How a Nanobody Loop Meets the Aromatic Face of a Cold Shock Protein

How does a binder hold a surface that is greasy and charged at once? The target is a cold shock protein from Desulfobacterales, of a family known for binding single-stranded nucleic acids. The site offers the rings of Trp8, Phe15, Phe17 and Phe28, with Lys13, Asp26 and Lys57 among them. A binder has to cover the rings and also satisfy the charges. Every statement about binding here is inferred from predicted structures; nothing was measured.

The target's sequence: MSNGIVKWFSESKGFGFIEHAGGGKDVFVHHSGINASGFKVLNEGDHVSFDIEDGPKGPSAANVTVI

The binder is a nanobody, numbered sequentially along the chain shown. It meets the target through its third loop, CDR3, and is the first incumbent, the design each mutant has to beat.

The starting binder's sequence: DVQLVESGGGLVQPGGSLRLSCAASGRTFSRDDVGWFRQAPGKEREFVVAISSGGRTIDAVSLEGRFTISRDNAKNTVYLQINSLRPEDTAVYYCASGETGHLRALLYEIAFDYWGQGTLVTVSS

In silico complex, binder last:
């Protein structure tokens, strides 16, 4: 489990990037990976916890929860 | 309104080269990130290479640097140079553009707003 701050999220496109607290590359987040009922959106500056999934496109986030 | 038109596809021999073009109308490319994606028969569309509005490039590592993107803002056109063609490069190649907001966003189809209709590249022995 990792922590970070939402750097940027597009409601219209359904994706964004999280600035990882430990440094390194920004972490991609798709709206489907957000743990929320209702609208699955994030706001710039939200503090989040998440799991990192490494892949050919770099790190992405799963189980993203606003804290 | 906005159109992206790919051209330059065709039949080539293994080991050959092709240059694809993507011309835009209704919108200038100079502020856009532009990417190339491809879809082989029976496969999902995949990222090939992209160039940011600032001129930085990112390519799919699995393609071993055989695909080079360049931009000519004066002609509102982006090019894809494909070298050392292999049969597995057979696919429809799509040009896509938009203001994506992050260099790594270029790897994802959802980041792009405009898409061309594709140009077919066939590599056969």
């Amino acid at each position: 489990m990792s922590n970070g701050i939402v750097k940027w999220f597009s409601e219209s496109k359904g994706f964004g990037f999280i600035e990882h607290a430990g440094g390194g590359k920004d972490v991609f987040v798709h709206h489907s990976g957000i743990n929320a009922s209702g609208f699955k959106v994030l706001n710039e500056g939200d503090h989040v916890s998440f799991d990192i999934e490494d892949g050919p496109k770099g790190p992405s986030a799963a189980n993203v929860t606003v804290i | 309104d906005v159109q992206l038109v790919e051209s330059g596809g065709g039949l080539v021999q293994p080991g050959g080269s092709l240059r694809l073009s993507c011309a835009a109308s209704g919108r200038t490319f100079s502020r856009d990130d532009v990417g190339w994606f491809r879809q082989a028969p029976g496969k999902e569309r995949e990222f090939v290479v992209a160039i940011s509005s600032g001129g930085r490039t990112i390519d799919a590592v699995s393609l071993e640097g055989r695909f080079t993107i360049s931009r000519d803002n004066a002609k509102n056109t982006v090019y894809l140079q494909i070298n050392s063609l292999r049969p597995e490069d057979t696919a429809v190649y799509y040009c896509a553009s938009g203001e994506t907001g992050h260099l790594r966003a270029l790897l994802y189809e959802i980041a792009f707003d405009y898409w061309g209709q594709g140009t077919l590249v066939t590599v056969s022995s």

1. Does the mutant carrying p.Arg104Glu, p.Tyr108Lys and p.Ala111Gly bind the target more tightly than the incumbent does? No, it is predicted to bind far less tightly, and the incumbent stays. In the incumbent, the binder's Arg104 lies on the target's Phe17 and Gly58, and its side chain hydrogen-bonds to the backbone of Asp26, Lys57 and Pro59. Tyr108 covers Phe28 and Lys57, while Ala111 touches Phe15 and makes a backbone hydrogen bond to Lys13. The mutant's interface can't be modelled with confidence. One likely factor is charge: Lys108 would sit by the target's Lys57. The three mutations can't be separated.

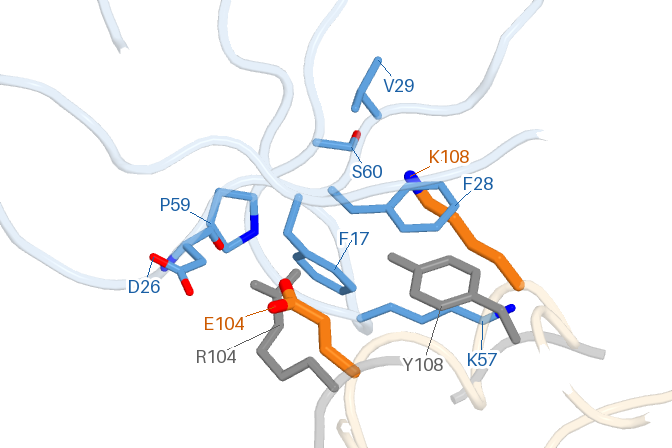
Close-up of p.Arg104Glu and p.Tyr108Lys, laid onto the earlier design's pose, with old side chains gray, new ones orange and target residues, including Phe17, Asp26, Phe28 and Lys57, in blue. Each close-up shows one of several predicted models, with close polar atoms joined by dashes; some don't hold up in repeat predictions, and the text doesn't count them.

2. True or false: the p.Arg104Lys mutant binds the target less tightly than the incumbent does? True, by prediction, and the incumbent stays. This mutation stands alone, so the loss belongs to it. Lysine keeps arginine's positive charge, yet no reliable set of contacts replaces the old ones to Phe17, Gly58 and the backbone of Asp26, Lys57 and Pro59. Arginine can form more hydrogen bonds at once than lysine can, which may be why charge alone doesn't suffice.

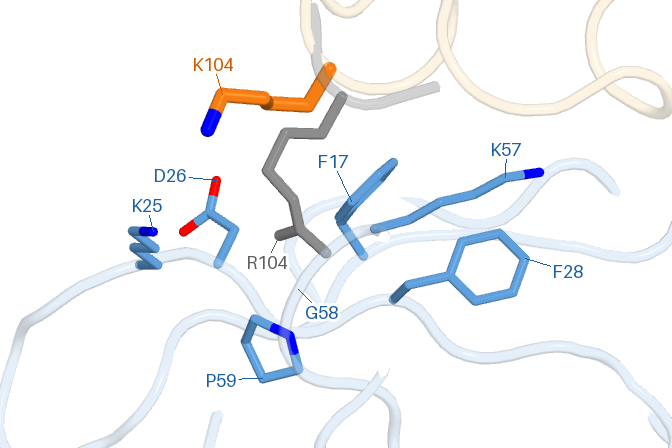
Close-up of p.Arg104Lys with the target's Phe17, Asp26, Lys57, Gly58 and Pro59.

3. Is binding to the target preserved in the mutant with p.Arg104His, p.Tyr108Leu and p.Ile110Lys? No, it's sharply reduced in the prediction, and the incumbent is kept. Arg104 and Tyr108 hold the places already described, and the binder's Ile110 rests on the target's Phe15. None of the replacements can be placed with confidence. Lysine at 110 would probably put a charge against a greasy ring, but the share of each mutation in the loss is unknown.

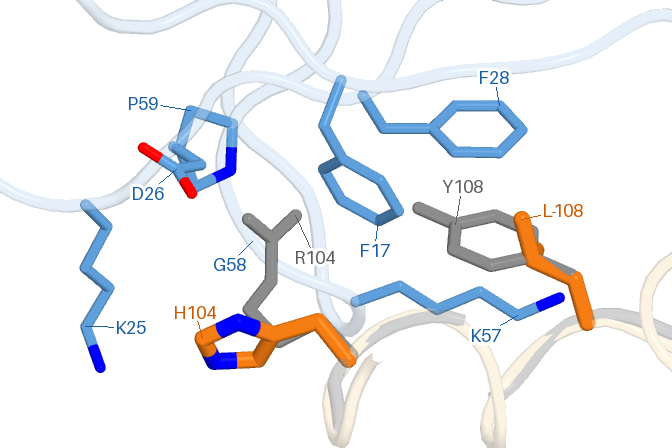
Close-up of p.Arg104His and p.Tyr108Leu, laid onto the earlier design's pose, with the target's Phe17, Asp26, Phe28, Lys57 and Pro59.

4. Does the mutant with p.Thr100Leu and p.Asp113Arg enhance binding of the binder to the target? No, it is expected to reduce binding, so the incumbent remains. Thr100 only grazes the target's Trp8 and Phe15, and Leu100 does little more, grazing Trp8 and Lys13. Asp113 forms a salt bridge with the target's Lys13, and Arg113 holds no lasting contact. Swapping an acid for a base opposite a lysine plausibly turns attraction into repulsion, though the two mutations were made together.

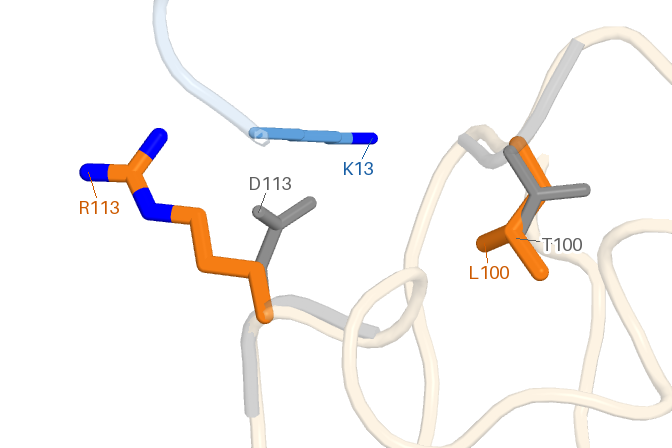
Close-up of p.Thr100Leu and p.Asp113Arg with the target's Lys13.

5. Would p.Thr100Ser together with p.Leu107Glu hurt the binder's grip on the target? Yes, the prediction is a large loss, and the incumbent stands. Leu107 lies against the target's Lys57 and makes a backbone hydrogen bond to it; Thr100 contributes only light contact. Neither new residue has a dependable position. Glutamate's charge is opposite to lysine's, so simple charge pairing would have favored it, and the contacts don't explain the failure.

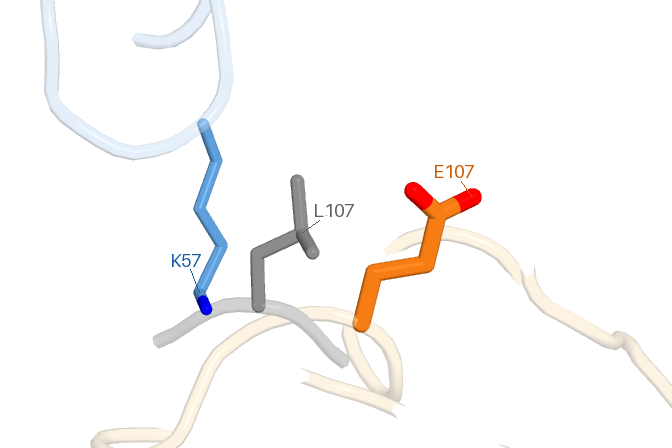
Close-up of p.Leu107Glu with the target's Lys57.

6. Does the p.His102Gln mutant weaken or strengthen the association of the binder with the target? It strengthens it, by prediction, and becomes the new incumbent. The binder's His102 sits on the target's Phe17 and hydrogen-bonds to Asp26. Gln102 keeps both contacts and adds packing and a hydrogen bond at Trp8. The gain belongs to this single mutation, and the extra polar contact beside an aromatic ring is a reasonable explanation.

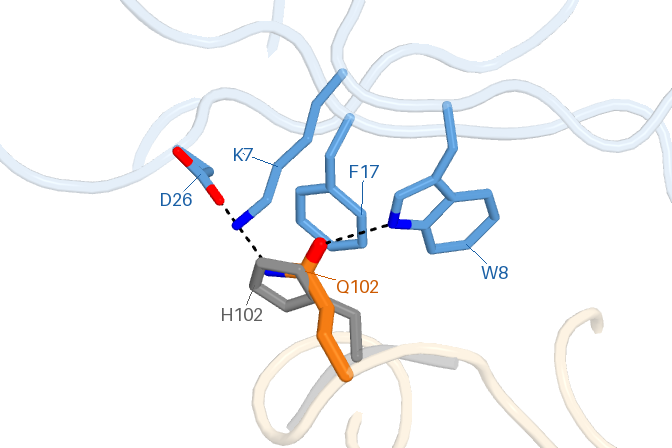
Close-up of p.His102Gln with the target's Lys7, Trp8, Phe17 and Asp26.

7. Does the mutant with p.Gln102His, p.Tyr108Gln and p.Ala111Tyr bind the target more tightly than the incumbent does? No, it is computed to bind far less tightly, and the incumbent stays. The first mutation restores the starting histidine, which lacked the contacts to the target's Trp8. The second removes the ring that covers Phe28 and Lys57. The third puts a bulky side chain where small Ala111 meets Phe15 and Lys13, and crowding there is a plausible problem. With no confident placement for any of them, the blame can't be divided.

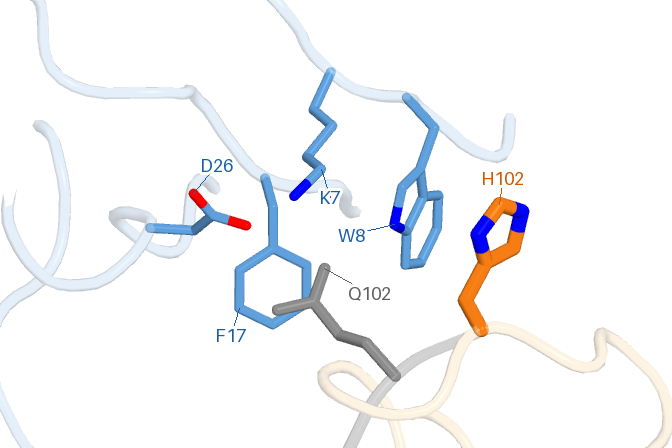
Close-up of p.Gln102His with the target's Lys7, Trp8, Phe17 and Asp26.

8. True or false: the mutant with p.Gln102Asp and p.Ile110Asp binds the target less tightly than the incumbent does? True, and the predicted drop is large; the incumbent holds. Gln102 bridges the target's Trp8, Phe17 and Asp26, while Ile110 now touches Lys13 as well as Phe15. The aspartates have no trustworthy pose. An acid at 102 would probably be repelled by the target's own Asp26, but the pair was tested only together.

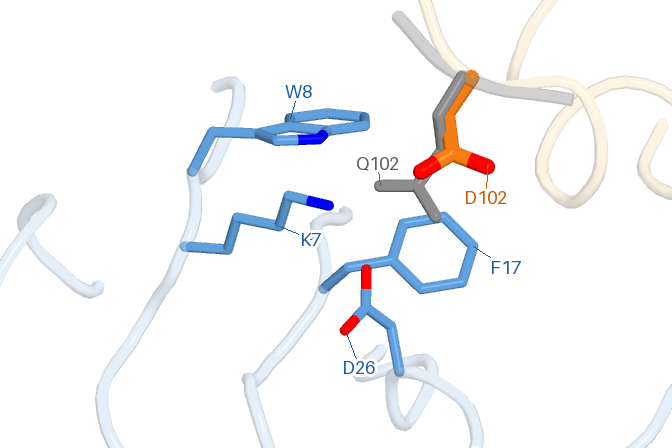
Close-up of p.Gln102Asp, laid onto the earlier design's pose, with the target's Lys7, Trp8, Phe17 and Asp26.

9. Is binding to the target preserved in the mutant with p.Gly101Pro and p.Leu107Met? Preserved and improved, according to the prediction, and this mutant is the new incumbent. Gly101 merely brushes the target's Trp8, whereas Pro101 lies firmly against it. Met107 repeats leucine's contacts with Lys57, including the backbone hydrogen bond. The binder's unchanged Ala105 also gains contact with Trp8. The added cover on that ring may account for the gain, though the two mutations aren't separated.

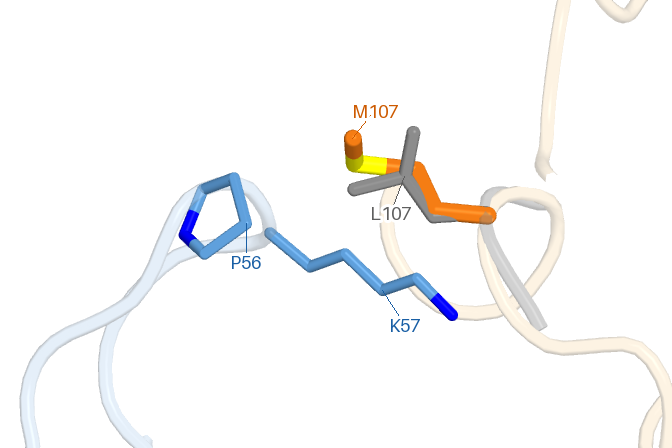
Close-up of p.Leu107Met with the target's Pro56 and Lys57.

10. Does the mutant with p.Glu99Arg, p.Thr100Val and p.Ile110Leu enhance binding of the binder to the target? Yes, it is predicted to enhance binding, and it takes over as incumbent. The changes in contact are mixed. Glu99 gives up a backbone hydrogen bond to the target's Lys13, and Arg99 just grazes that residue. Val100 now packs against Lys13, where Thr100 had only brushed Phe15. Leu110 keeps Phe15 but loses Lys13. Val100's greasier surface may help, but the contacts don't show which mutation matters.

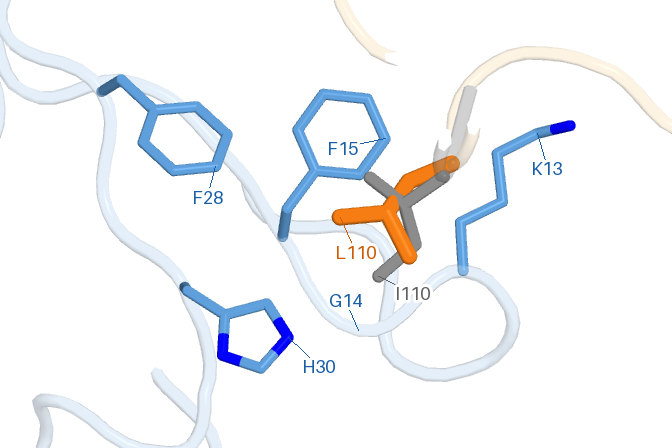
Close-up of p.Ile110Leu with the target's Lys13, Phe15, Phe28 and His30.

11. Would p.Arg104Gln with p.Phe112Asp hurt the binder's grip on the target? Yes, badly, by prediction, and the incumbent is retained. Arg104 still covers the target's Phe17, and its side chain still hydrogen-bonds to the backbone of Asp26, Lys57 and Pro59. Phe112 has only slight contact with Lys13. Neither replacement is placed reliably. Glutamine is shorter than arginine and uncharged, so it probably can't serve all those partners, but Asp112 may share the blame.

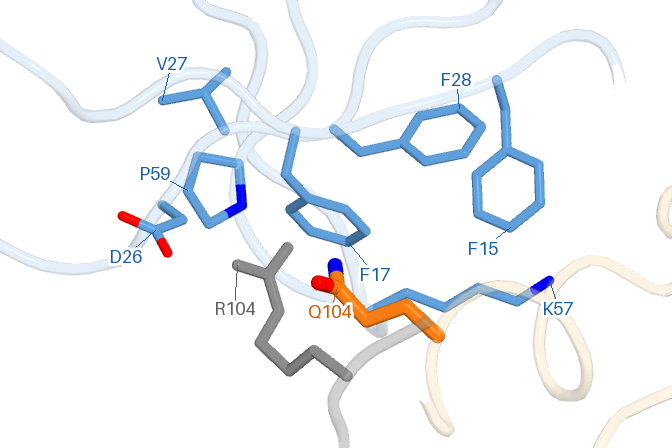
Close-up of p.Arg104Gln, laid onto the earlier design's pose, with the target's Phe17, Asp26, Phe28, Lys57 and Pro59.

12. Does the mutant with p.Ala105Ile and p.Leu110Ile weaken or strengthen the association of the binder with the target? It weakens it greatly, as modelled, and the incumbent stays. Ala105 fits against the target's Trp8 and Phe15, and Leu110 against Phe15. The new interface is too uncertain to read. Isoleucine at 110 was present in earlier incumbents, so the larger side chain at 105 is the likelier suspect, though this isn't proved.

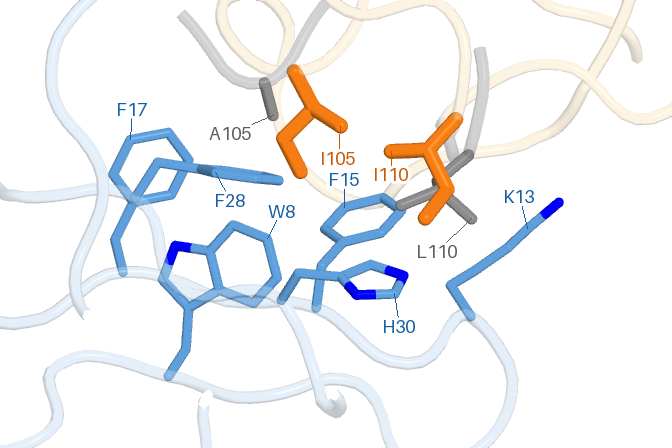
Close-up of p.Ala105Ile and p.Leu110Ile with the target's Trp8, Lys13, Phe15 and Phe28.

13. Does the p.Val100Ile mutant bind the target more tightly than the incumbent does? No, less tightly, the prediction says, and the incumbent remains. The binder's Val100 packs against the target's Lys13; Ile100 keeps that contact and adds Trp8. On contacts alone this looks like a gain, so they don't explain the loss. Since the mutation stands alone, the prediction does favor valine over isoleucine here.

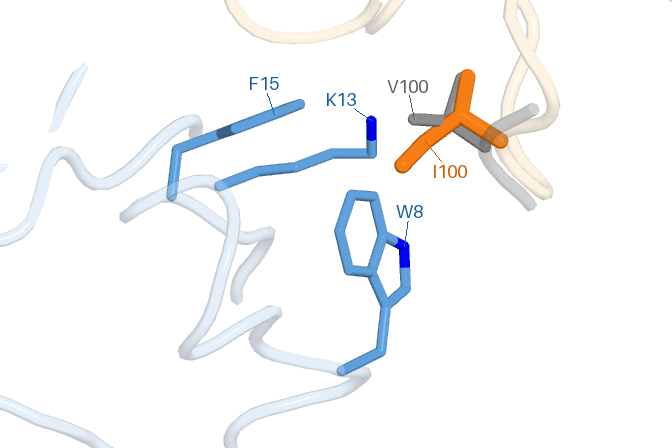
Close-up of p.Val100Ile with the target's Trp8, Lys13 and Phe15.

14. True or false: the mutant with p.Gln102Arg, p.Met107Arg and p.Phe112Tyr binds the target less tightly than the incumbent does? True, and by a wide predicted margin; the incumbent is unchanged. Gln102 serves the target's Trp8, Phe17 and Asp26, Met107 lies along Lys57, and Phe112 grazes Lys13. None of the three new residues settles into a confident position. Arg107 would likely be repelled by Lys57, but the separate effects are unknown.

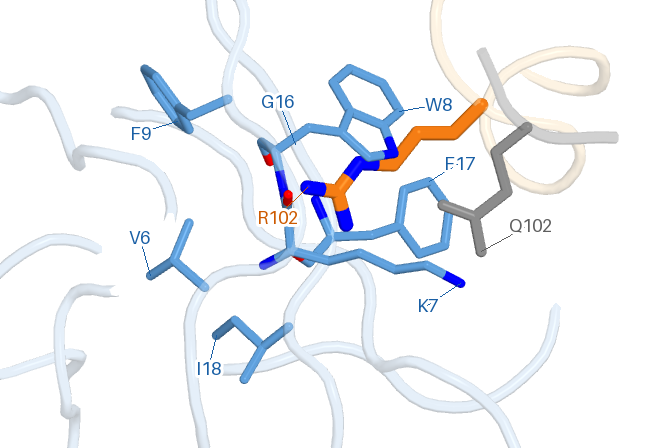
Close-up of p.Gln102Arg, laid onto the earlier design's pose, with target residues including Lys7, Trp8 and Phe17.

15. Is binding to the target preserved in the mutant with p.Gln102Tyr and p.Leu110Ile? No, it's much reduced in the prediction, and the incumbent stays. Here the new contacts can be read. Tyr102 packs on the target's Lys7, Trp8, Phe17 and Asp26 and keeps the hydrogen bond to Asp26, but loses the one to Trp8. Ile110 still covers Phe15. The lost hydrogen bond may matter, yet it hardly accounts for so large a drop.

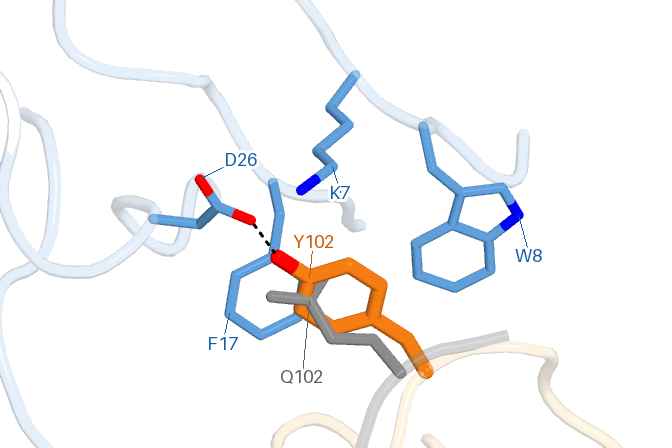
Close-up of p.Gln102Tyr with the target's Lys7, Trp8, Phe17 and Asp26.

16. Does the mutant with p.Ala105Ile and p.Ala111Val enhance binding of the binder to the target? No, it is predicted to reduce binding severely, and the incumbent holds. Ala105 lies on the target's Trp8 and Phe15, and Ala111 makes its backbone hydrogen bond to Lys13. Neither new side chain can be placed with confidence. Both are bulkier than alanine, so crowding is a fair guess, with no way to say at which position.

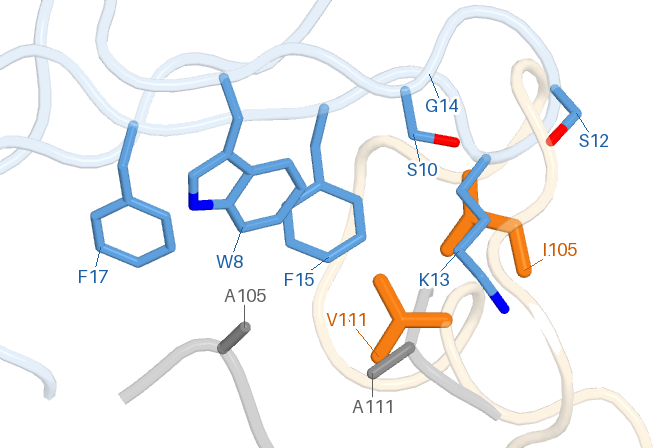
Close-up of p.Ala105Ile and p.Ala111Val, laid onto the earlier design's pose, with the target's Trp8, Lys13, Phe15 and Phe17.

17. Would p.Thr28Ser, p.Phe29Ile and p.Ser53Trp hurt the binder's grip on the target? No, binding is expected to hold steady, and the incumbent isn't replaced. Residues 28 and 29 lie in the binder's first loop, CDR1, and 53 in its second, CDR2. None has a lasting contact with the target before or after. Leu110 gains contact with the target's Phe28, without a predicted benefit. Distance from the interface probably explains the indifference.

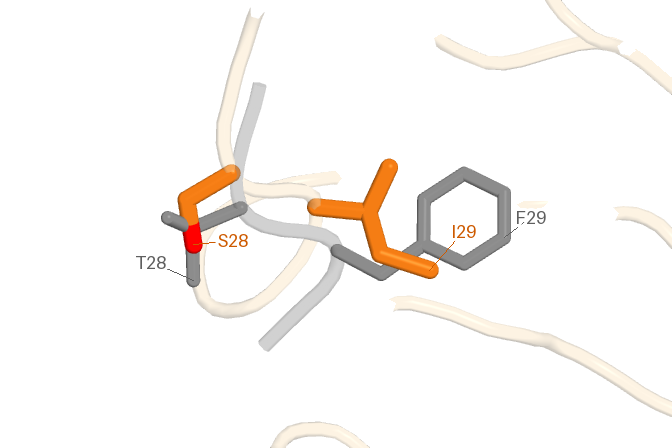
Close-up of p.Thr28Ser and p.Phe29Ile, with no target residue close enough to be drawn.

18. Does the mutant with p.Phe29Ile, p.Arg31Thr and p.Ser53Trp weaken or strengthen the association of the binder with the target? Neither, by prediction: binding is about the same, and the incumbent stays. Arg31, also in CDR1, has no steady contact with the target, and nor does Thr31. Losing its charge probably costs little because it has no partner there.

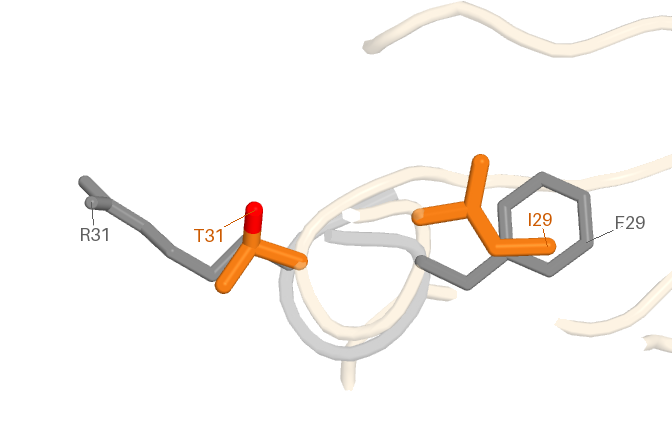
Close-up of p.Phe29Ile and p.Arg31Thr, with no target residue close enough to be drawn.

Which design is best overall? It is the mutant from the tenth question, which also carries the mutations adopted in the sixth and ninth. It is predicted to bind far more tightly than the starting binder.

The best design's sequence: DVQLVESGGGLVQPGGSLRLSCAASGRTFSRDDVGWFRQAPGKEREFVVAISSGGRTIDAVSLEGRFTISRDNAKNTVYLQINSLRPEDTAVYYCASGRVPQLRALMYELAFDYWGQGTLVTVSS

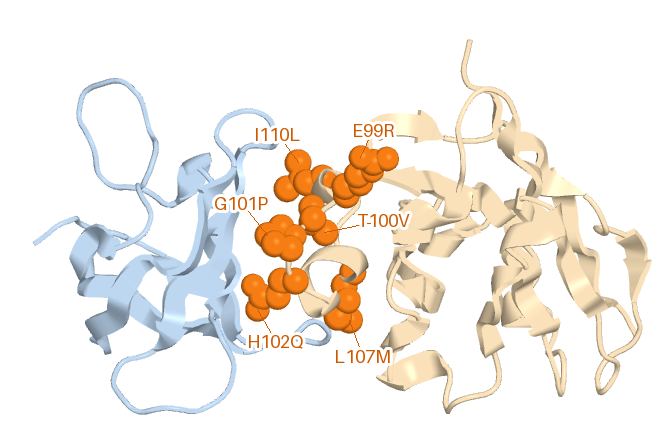
The whole complex, with the target in pale blue, the binder in pale orange and the side chains that differ from the start as orange spheres.

What does this target want from a binder? The predictions favor a CDR3 that covers the aromatic face and meets its polar neighbors. At 104 they favor arginine, whose side chain reaches the backbone of the target's Asp26, Lys57 and Pro59; lysine alone is worse, and glutamate, histidine and glutamine all fail in company. At 102 they favor glutamine, which serves Trp8, Phe17 and Asp26. It beats histidine directly, while aspartate, arginine and tyrosine appear only in losing combinations.

Around the rings, proline at 101 and small alanine at 105 suit Trp8, and a greasy residue at 110 suits Phe15. Tyrosine at 108 covers Phe28 and Lys57, and every mutant that replaces it does much worse, always with other changes. At 107, leucine or methionine sits well along Lys57, whereas the charged residues tried there come with large losses. Valine at 100 is favored over isoleucine. Near Lys13, it seems wise to keep alanine at 111 and the acid at 113, though neither was tested alone.

What is best avoided? Bulk at 105 and charge at 110 look risky, though each was tried only alongside other mutations. The changes tried in CDR1 and CDR2 bring no predicted gain, so the third loop is where choices count most.